Nanobody design against a Rufibacter SpoIIAA-like protein

The nanobody covers a face of the Rufibacter SpoIIAA-like protein made of strands, adjoining loops and part of a helix. A hydrophobic patch lies where the strands meet the helix, bordered by acidic and basic side chains.

Target sequence: MTFRIIDTGMVTIARNPFYQLRVEETENRLYIIIKGAWDTQQELSHYAGHIKEALAILHPGFSILCDMREMGECSAAVQEIFLNVQRMIMAAGVDQIAEVHTLHNPGSEMAIELAKESKIPLNIFDSPEDALAWLSDLPTQP

Starting nanobody: QVQLQESGGGLVQPGGSLRLSCAASGTLSDILEMGWYRQAPGKERELVASILLPGSTEYAESVEGRFTISRDNVKNTLYLQMNSLKPEDTAMYYCRDEDHDSWGQGTQVTVSS

Backbone model:
């Protein structure tokens, strides 16, 4: 995508058919939309790099809203990439992560298991409105 | 799957204004990001403006300061206010549910010189 977008306080890191990454600088928040059927090669080759770009803009204590409702099947290779990204996110000092899932989604068990291994502070919601409200209502950390 | 229907297009003179509406069949607050795109004859479809659920917006440089995107989550409607229209704004305008890659059928905007 080669057009230019002028935005106040928001940075678009990636926008493609498989994911979008946007940083809202004023809120110190990363927005992730994950969708489509993730392949182990072409679609994923840049994801970890784009996460690194987003983390360079954020400050420790940032929050994440990640919408995974449209995510397709997830191979073991994709799970390793998610785990690696979660470790990068933890190292960057994330405060809270809200993930939005579809009810009865088989990926919810996977998300819980990955969160146990990476120790990300994961909270699960079934709507982006509830996830956003929860993140916005969090008390300020001392 | 949310269905989208645009309205409000038409023929307008340069310098005029139009307000496009995009009615969503579902709950708009379930959609994290909505956008307006346009496609002029012989050109690729391009992003015009987008809006996130908390209200943050992005605009193409060519429309910054002239167009305003907004969303009404109660009425389940996305809007594009277009002011100071130019012949270059002539295109078919589409709304898009960015979460689900769903498109409306489009509404024509024609700015005649």
């Amino acid at each position: 995508m080669t057009f230019r977008i002028i935005d106040t306080g928001m940075v678009t890191i990636a926008r493609n058919p498989f994911y979008q990454l946007r940083v809202e600088e004023t809120e110190n928040r990363l927005y992730i939309i994950i969708k489509g059927a993730w392949d182990t090669q072409q679609e994923l080759s840049h994801y970890a790099g784009h996460i690194k770009e987003a983390l360079a803009i954020l400050h420790p204590g940032f929050s994440i809203l990640c919408d995974m409702r449209e995510m397709g099947e997830c191979s073991a290779a994709v799970q390793e990439i998610f785990l690696n990204v979660q470790r990068m996110i933890m190292a960057a000092g994330v405060d809270q992560i809200a993930e939005v899932h579809t009810l009865h989604n088989p990926g919810s068990e996977m998300a819980i298991e990955l969160a146990k291994e990476s120790k990300i502070p994961l909270n699960i919601f079934d709507s982006p409105e509830d996830a956003l409200a929860w993140l916005s209502d969090l008390p300020t950390q001392p | 799957q949310v269905q989208l229907q645009e309205s409000g297009g038409g023929l307008v003179q340069p310098g005029g204004s139009l307000r496009l509406s995009c009615a969503a069949s579902g709950t708009l607050s379930d959609i994290l990001e909505m956008g307006w795109y346009r496609q002029a004859p012989g050109k690729e479809r391009e992003l015009v403006a987008s809006i996130l659920l908390p209200g943050s917006t992005e605009y193409a440089e060519s429309v910054e300061g002239r167009f305003t995107i907004s969303r009404d989550n109660v009425k389940n409607t996305l809007y594009l206010q277009m002011n100071s229209l130019k012949p270059e704004d002539t295109a078919m305008y589409y709304c898009r549910d960015e979460d689900h890659d769903s498109w409306g059928q489009g509404t024509q905007v024609t700015v005649s010189s």

All structures and binding outcomes here are computed, not measured. Residues are numbered sequentially along each chain, without an antibody numbering scheme.

Round 1 makes the binder substitutions L32F in CDR1 and D99S and H100Y in CDR3. L32 rests on target Y31, I33 and L65, while H100 lies against target E70. D99 forms a salt bridge with target R69 but sits near the like-charged D67. Predicted binding is improved, and this becomes the running best. F32 keeps the leucine's contacts and adds target D67 and P128, S99 hydrogen-bonds to D67, and Y100 stays on E70. Binder D101 loses its salt bridge to target K35. Fuller packing and relief of charge repulsion are both plausible, though no substitution can be credited individually.

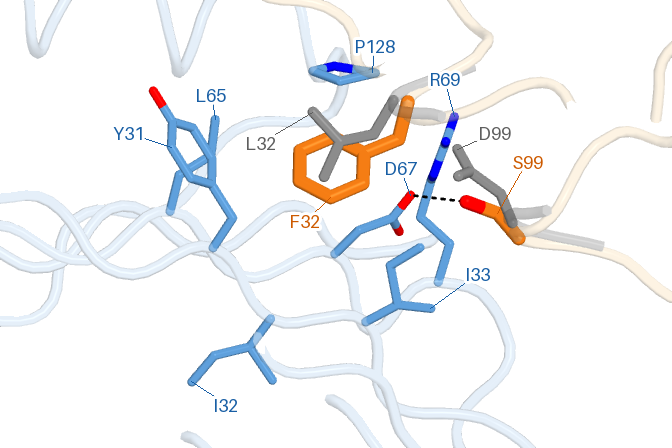
L32F and D99S near target Y31, I33, L65, D67, R69 and P128, with old side chains gray, new ones orange and target residues blue. In every panel, a dashed line is a polar contact in that particular model; the description keeps to bonds found in a majority of the models.

Round 2 tries T57E in CDR2, where the threonine has no consistent contact with the target. Predicted binding is greatly reduced, and the complex cannot be modelled reliably. Repulsion from nearby target D7 is possible, but no contacts establish the cause.

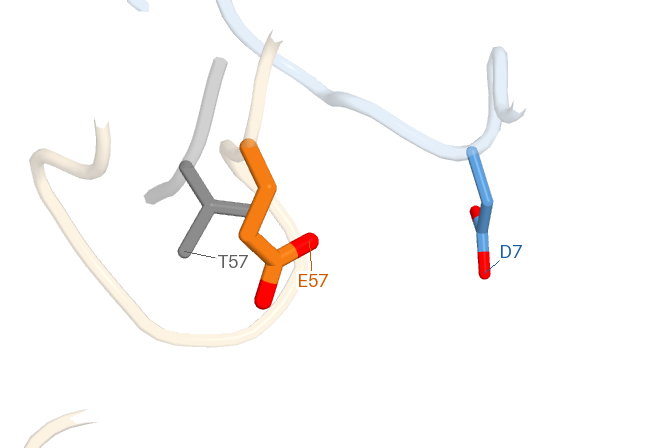
T57E beside target D7.

In round 3, E58F replaces a CDR2 glutamate that hydrogen-bonds to target T12 and forms salt bridges with R15 and R22. The result is sharply reduced predicted binding, with no dependable placement of the nanobody. A phenyl ring can make neither interaction, so the arginines probably lose an important partner.

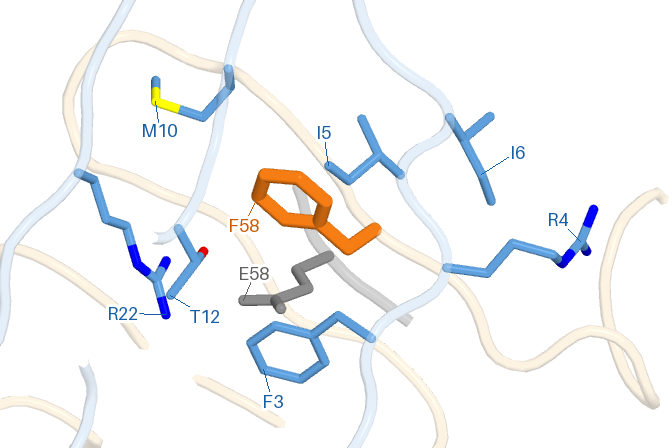
E58F with target I5, M10, T12 and R22.

Round 4 combines S29Q in CDR1 with S56M and T57Y in CDR2. S29 touches and hydrogen-bonds to target E129, S56 lies against target M10, and T57 has no regular partner. Together they leave predicted binding greatly reduced and the binding geometry uncertain. All three side chains grow, so crowding is plausible, but its source cannot be assigned.

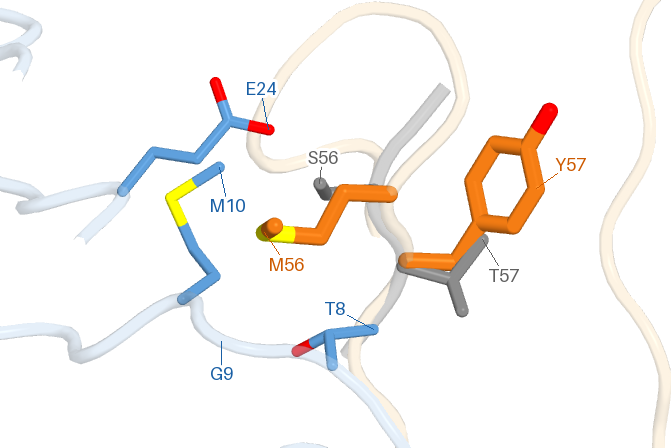
S56M and T57Y, overlaid on the earlier design's pose, near target T8, M10 and E24.

Round 5 pairs D30G in CDR1 with the reversion Y100H. D30 makes a backbone hydrogen bond to target R69, and Y100 rests on target E70. Predicted binding is reduced. Both contacts survive, but binder S29 loses its hydrogen bond to target E129, F32 leaves target D67, and L52 shifts from target M10 to R22. Glycine may loosen CDR1, although the histidine could also contribute.

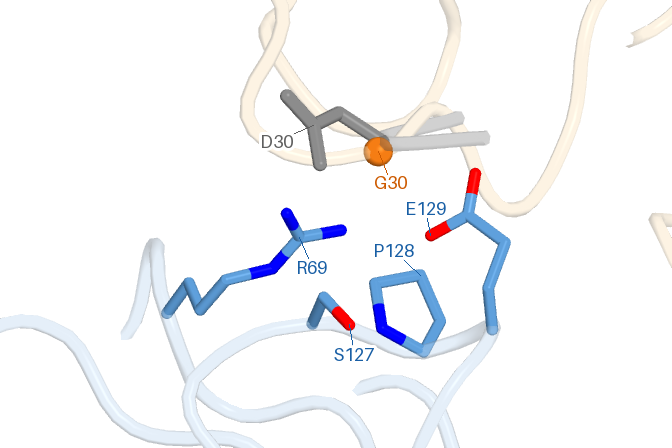
D30G near target R69, P128 and E129.

Round 6 tests L53I in CDR2, where the leucine meets target helix residues P128, E129 and L132. Predicted binding is improved, and I53 joins the running best. It touches P128 and L132, and also E129 in later models. The branched side chain may fit the helix better, but no added contact explains the gain.

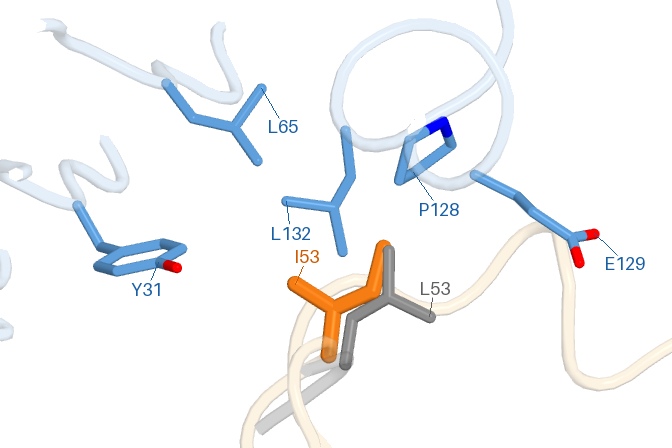
L53I with target P128, E129 and L132.

Round 7 lengthens a CDR3 acid with D101E. In the running best, the aspartate has no persistent target contact. Predicted binding is greatly reduced, and no trustworthy pose emerges. The contacts offer no explanation.

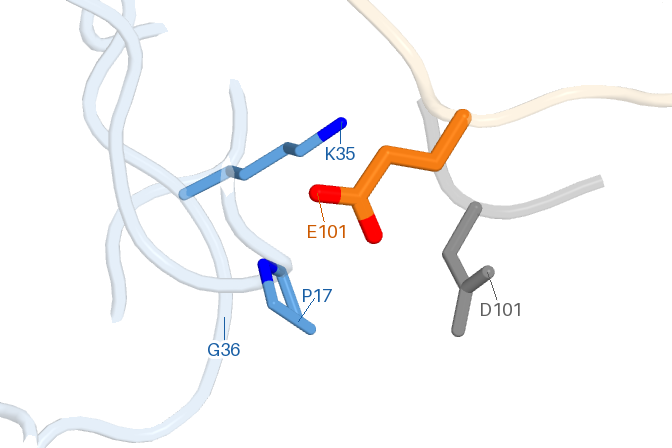
D101E, overlaid on the earlier design's pose, near target P17 and K35.

Round 8 brings T57E together with S99Q. T57 now grazes target I6 and D7, while S99 hydrogen-bonds to target D67. The pair gives greatly reduced predicted binding and an unsettled complex. T57E did similar harm alone, so little can be inferred about the glutamine.

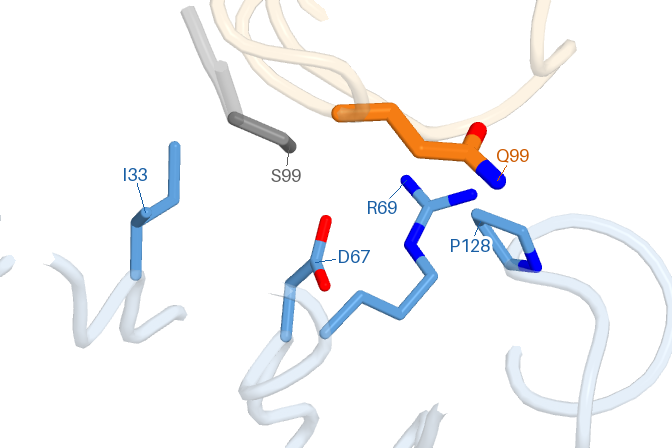
S99Q, overlaid on the earlier design's pose, near target D67 and R69.

Round 9 combines P54S in CDR2 with D101E. P54 sits against target Y31 and L132, and D101 still lacks a regular partner. Predicted binding is improved, and both substitutions are carried forward. S54 keeps Y31, gives up L132 and gains a hydrogen bond to target E24, while E101 only brushes target P17. Since D101E alone was harmful in the same background, the serine likely drives the gain, perhaps through that bond or a freer backbone.

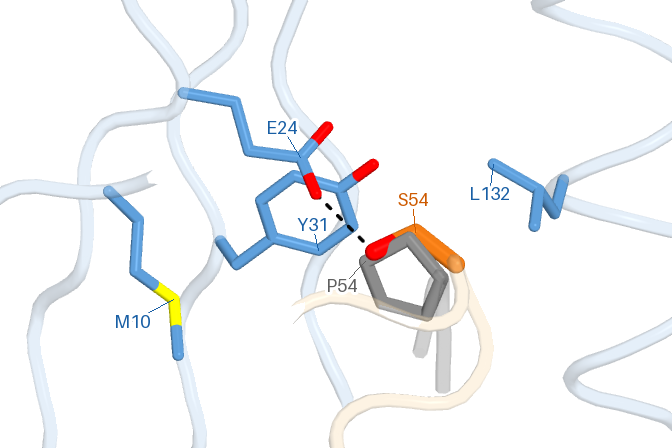
P54S with target E24, Y31 and L132.

Round 10 introduces D30I at the CDR1 residue whose backbone bonds to target R69. Predicted binding is strongly reduced, leaving no reliable pose to inspect. Together with round 5, this suggests that aspartate supports the loop's shape or suits the nearby positive charge.

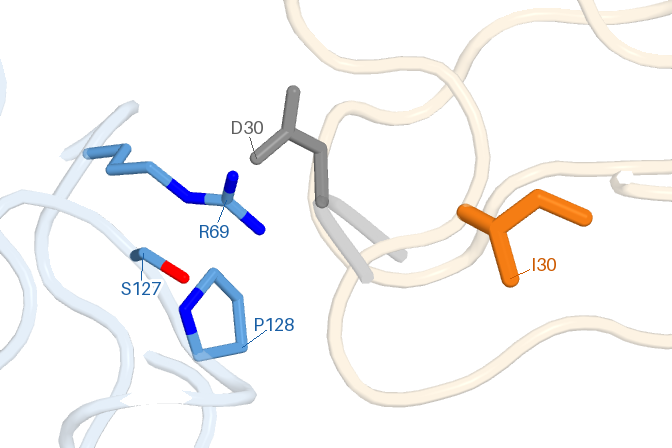
D30I, overlaid on the earlier design's pose, near target R69, S127 and P128.

Round 11 makes F32L, I53L and T57A. F32 spans target Y31, I33, L65, D67 and P128, I53 lies on the target helix, and T57 skims target M10. This combination has reduced predicted binding. L32 no longer reaches D67, L53 keeps the helix contacts, and A57 gains a backbone hydrogen bond to target T8. Binder S29 loses a backbone bond to target E129, and S54 leaves target Y31. The two reversions may be responsible, in line with rounds 1 and 6, but the alanine's effect is not isolated.

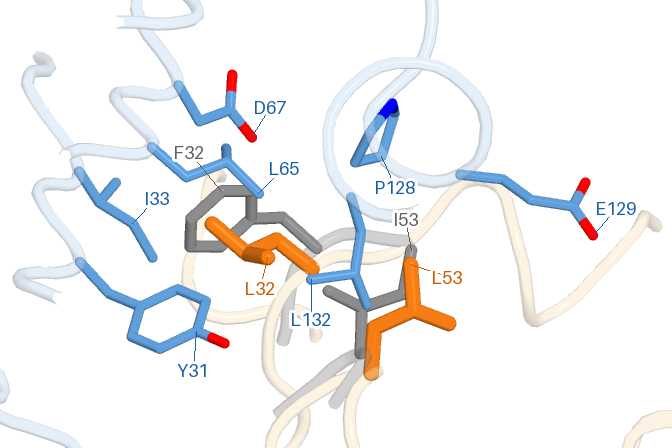
F32L and I53L with target Y31, I33, L65, D67, P128 and L132.

Round 12 couples E33D in CDR1 with L52W in CDR2. E33 forms salt bridges with target R15 and R22, and L52 nestles against target M10 and Y31. Predicted binding is greatly reduced, and the nanobody's position becomes uncertain. The shorter acid may not reach both arginines, the tryptophan may be too bulky, or both.

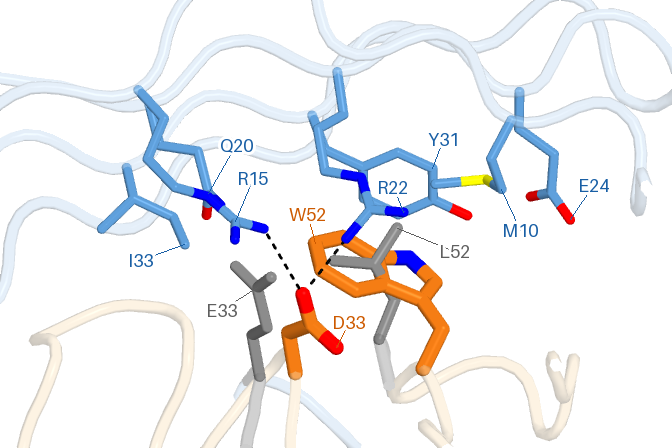
L52W and E33D near target M10, R15, R22 and Y31.

In round 13, Y100F removes the hydroxyl from the CDR3 ring lying on target E70. Predicted binding is essentially unchanged, and the running best keeps tyrosine. F100 touches target R69 as well as E70, and the hydroxyl appears dispensable.

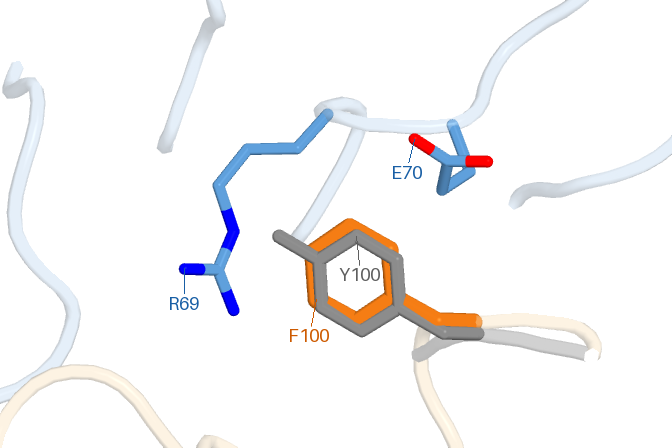
Y100F beside target R69 and E70.

Round 14 applies I53S where the isoleucine covers target P128, E129 and L132. Greatly reduced predicted binding follows, without a credible pose. A small polar serine probably cannot supply the nonpolar surface that leucine and isoleucine present to this helix.

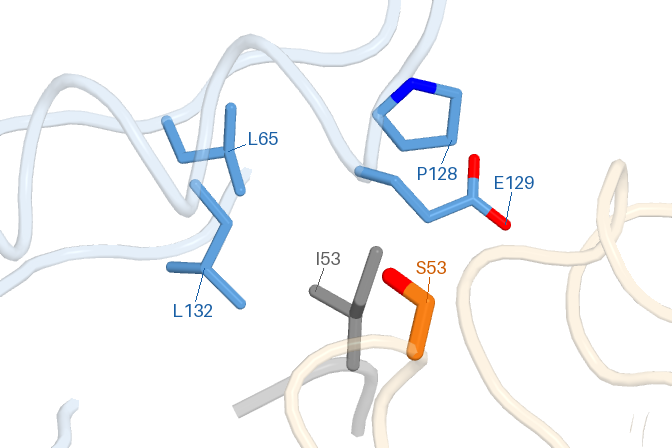
I53S with target P128, E129 and L132.

Round 15 tries F32I, replacing the ring that contacts target Y31, I33, L65, D67 and P128. Predicted binding is reduced by a wide margin. I32 loses Y31 and L65, and hydrogen bonds from binder S29 to target E129 and from binder S50 to target R15 are also lost. Isoleucine's shape seems to cover this patch poorly, since both leucine and phenylalanine reach Y31 and L65.

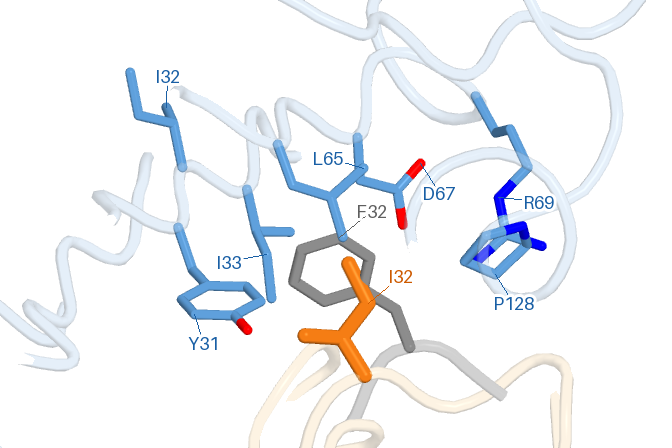
F32I among target Y31, I33, L65, D67 and P128.

Round 16 joins E33D to Y59W in CDR2. E33 pairs with target R15 and R22, whereas Y59 only grazes target I5. Predicted binding is reduced. D33 keeps R22 and hydrogen-bonds to target Q20 but loses R15, as do binder L47 and S50. W59 lightly touches target I5 and I6. The shorter acid's reach is the likely problem, though E33D is never tested alone.

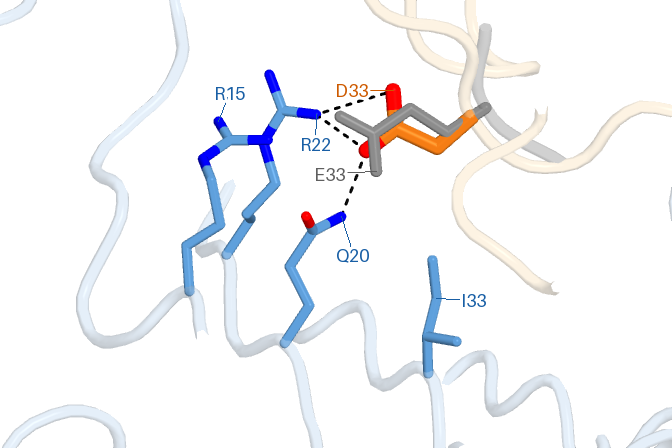
E33D with target R15, Q20 and R22.

The overall best is the round 9 design, carrying L32F, L53I, P54S, D99S, H100Y and D101E. Its predicted binding is greatly improved over the start, and its interface is modelled with confidence.

Final nanobody: QVQLQESGGGLVQPGGSLRLSCAASGTLSDIFEMGWYRQAPGKERELVASILISGSTEYAESVEGRFTISRDNVKNTLYLQMNSLKPEDTAMYYCRDESYESWGQGTQVTVSS

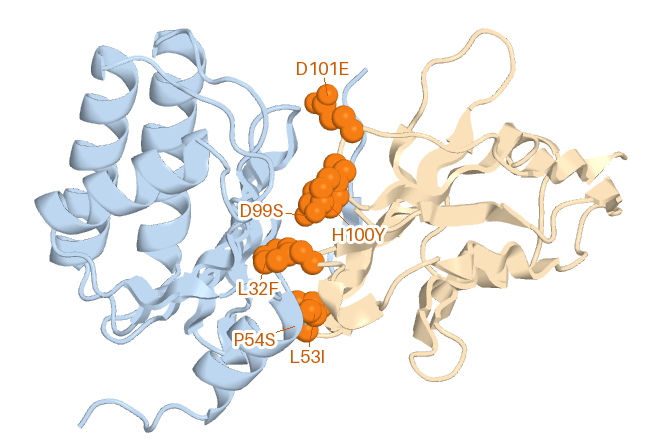
The final complex, with the target pale blue, the binder pale orange and side chains that differ from the start as orange spheres.

The predictions favor a hydrophobic center on the binder: phenylalanine at 32 over target Y31, I33 and L65, isoleucine at 53 against the target helix, and leucine retained at 52 on target M10 and Y31. Beside it, they favor glutamates at 33 and 58 facing target R15 and R22. Binder E98 also pairs with R15 but is untested.

Around that center, the favored design has serines at 54 and 99 bonding to target E24 and D67, keeps S29, D30 and S56, and accepts tyrosine or phenylalanine at 100. The predictions argue against isoleucine at 30 or 32, serine at 53, glutamate at 57, phenylalanine at 58, and D101E without P54S. A shorter acid at 33 and extra bulk at 29, 52 or 56 also look unfavorable, although that evidence comes only from combined substitutions.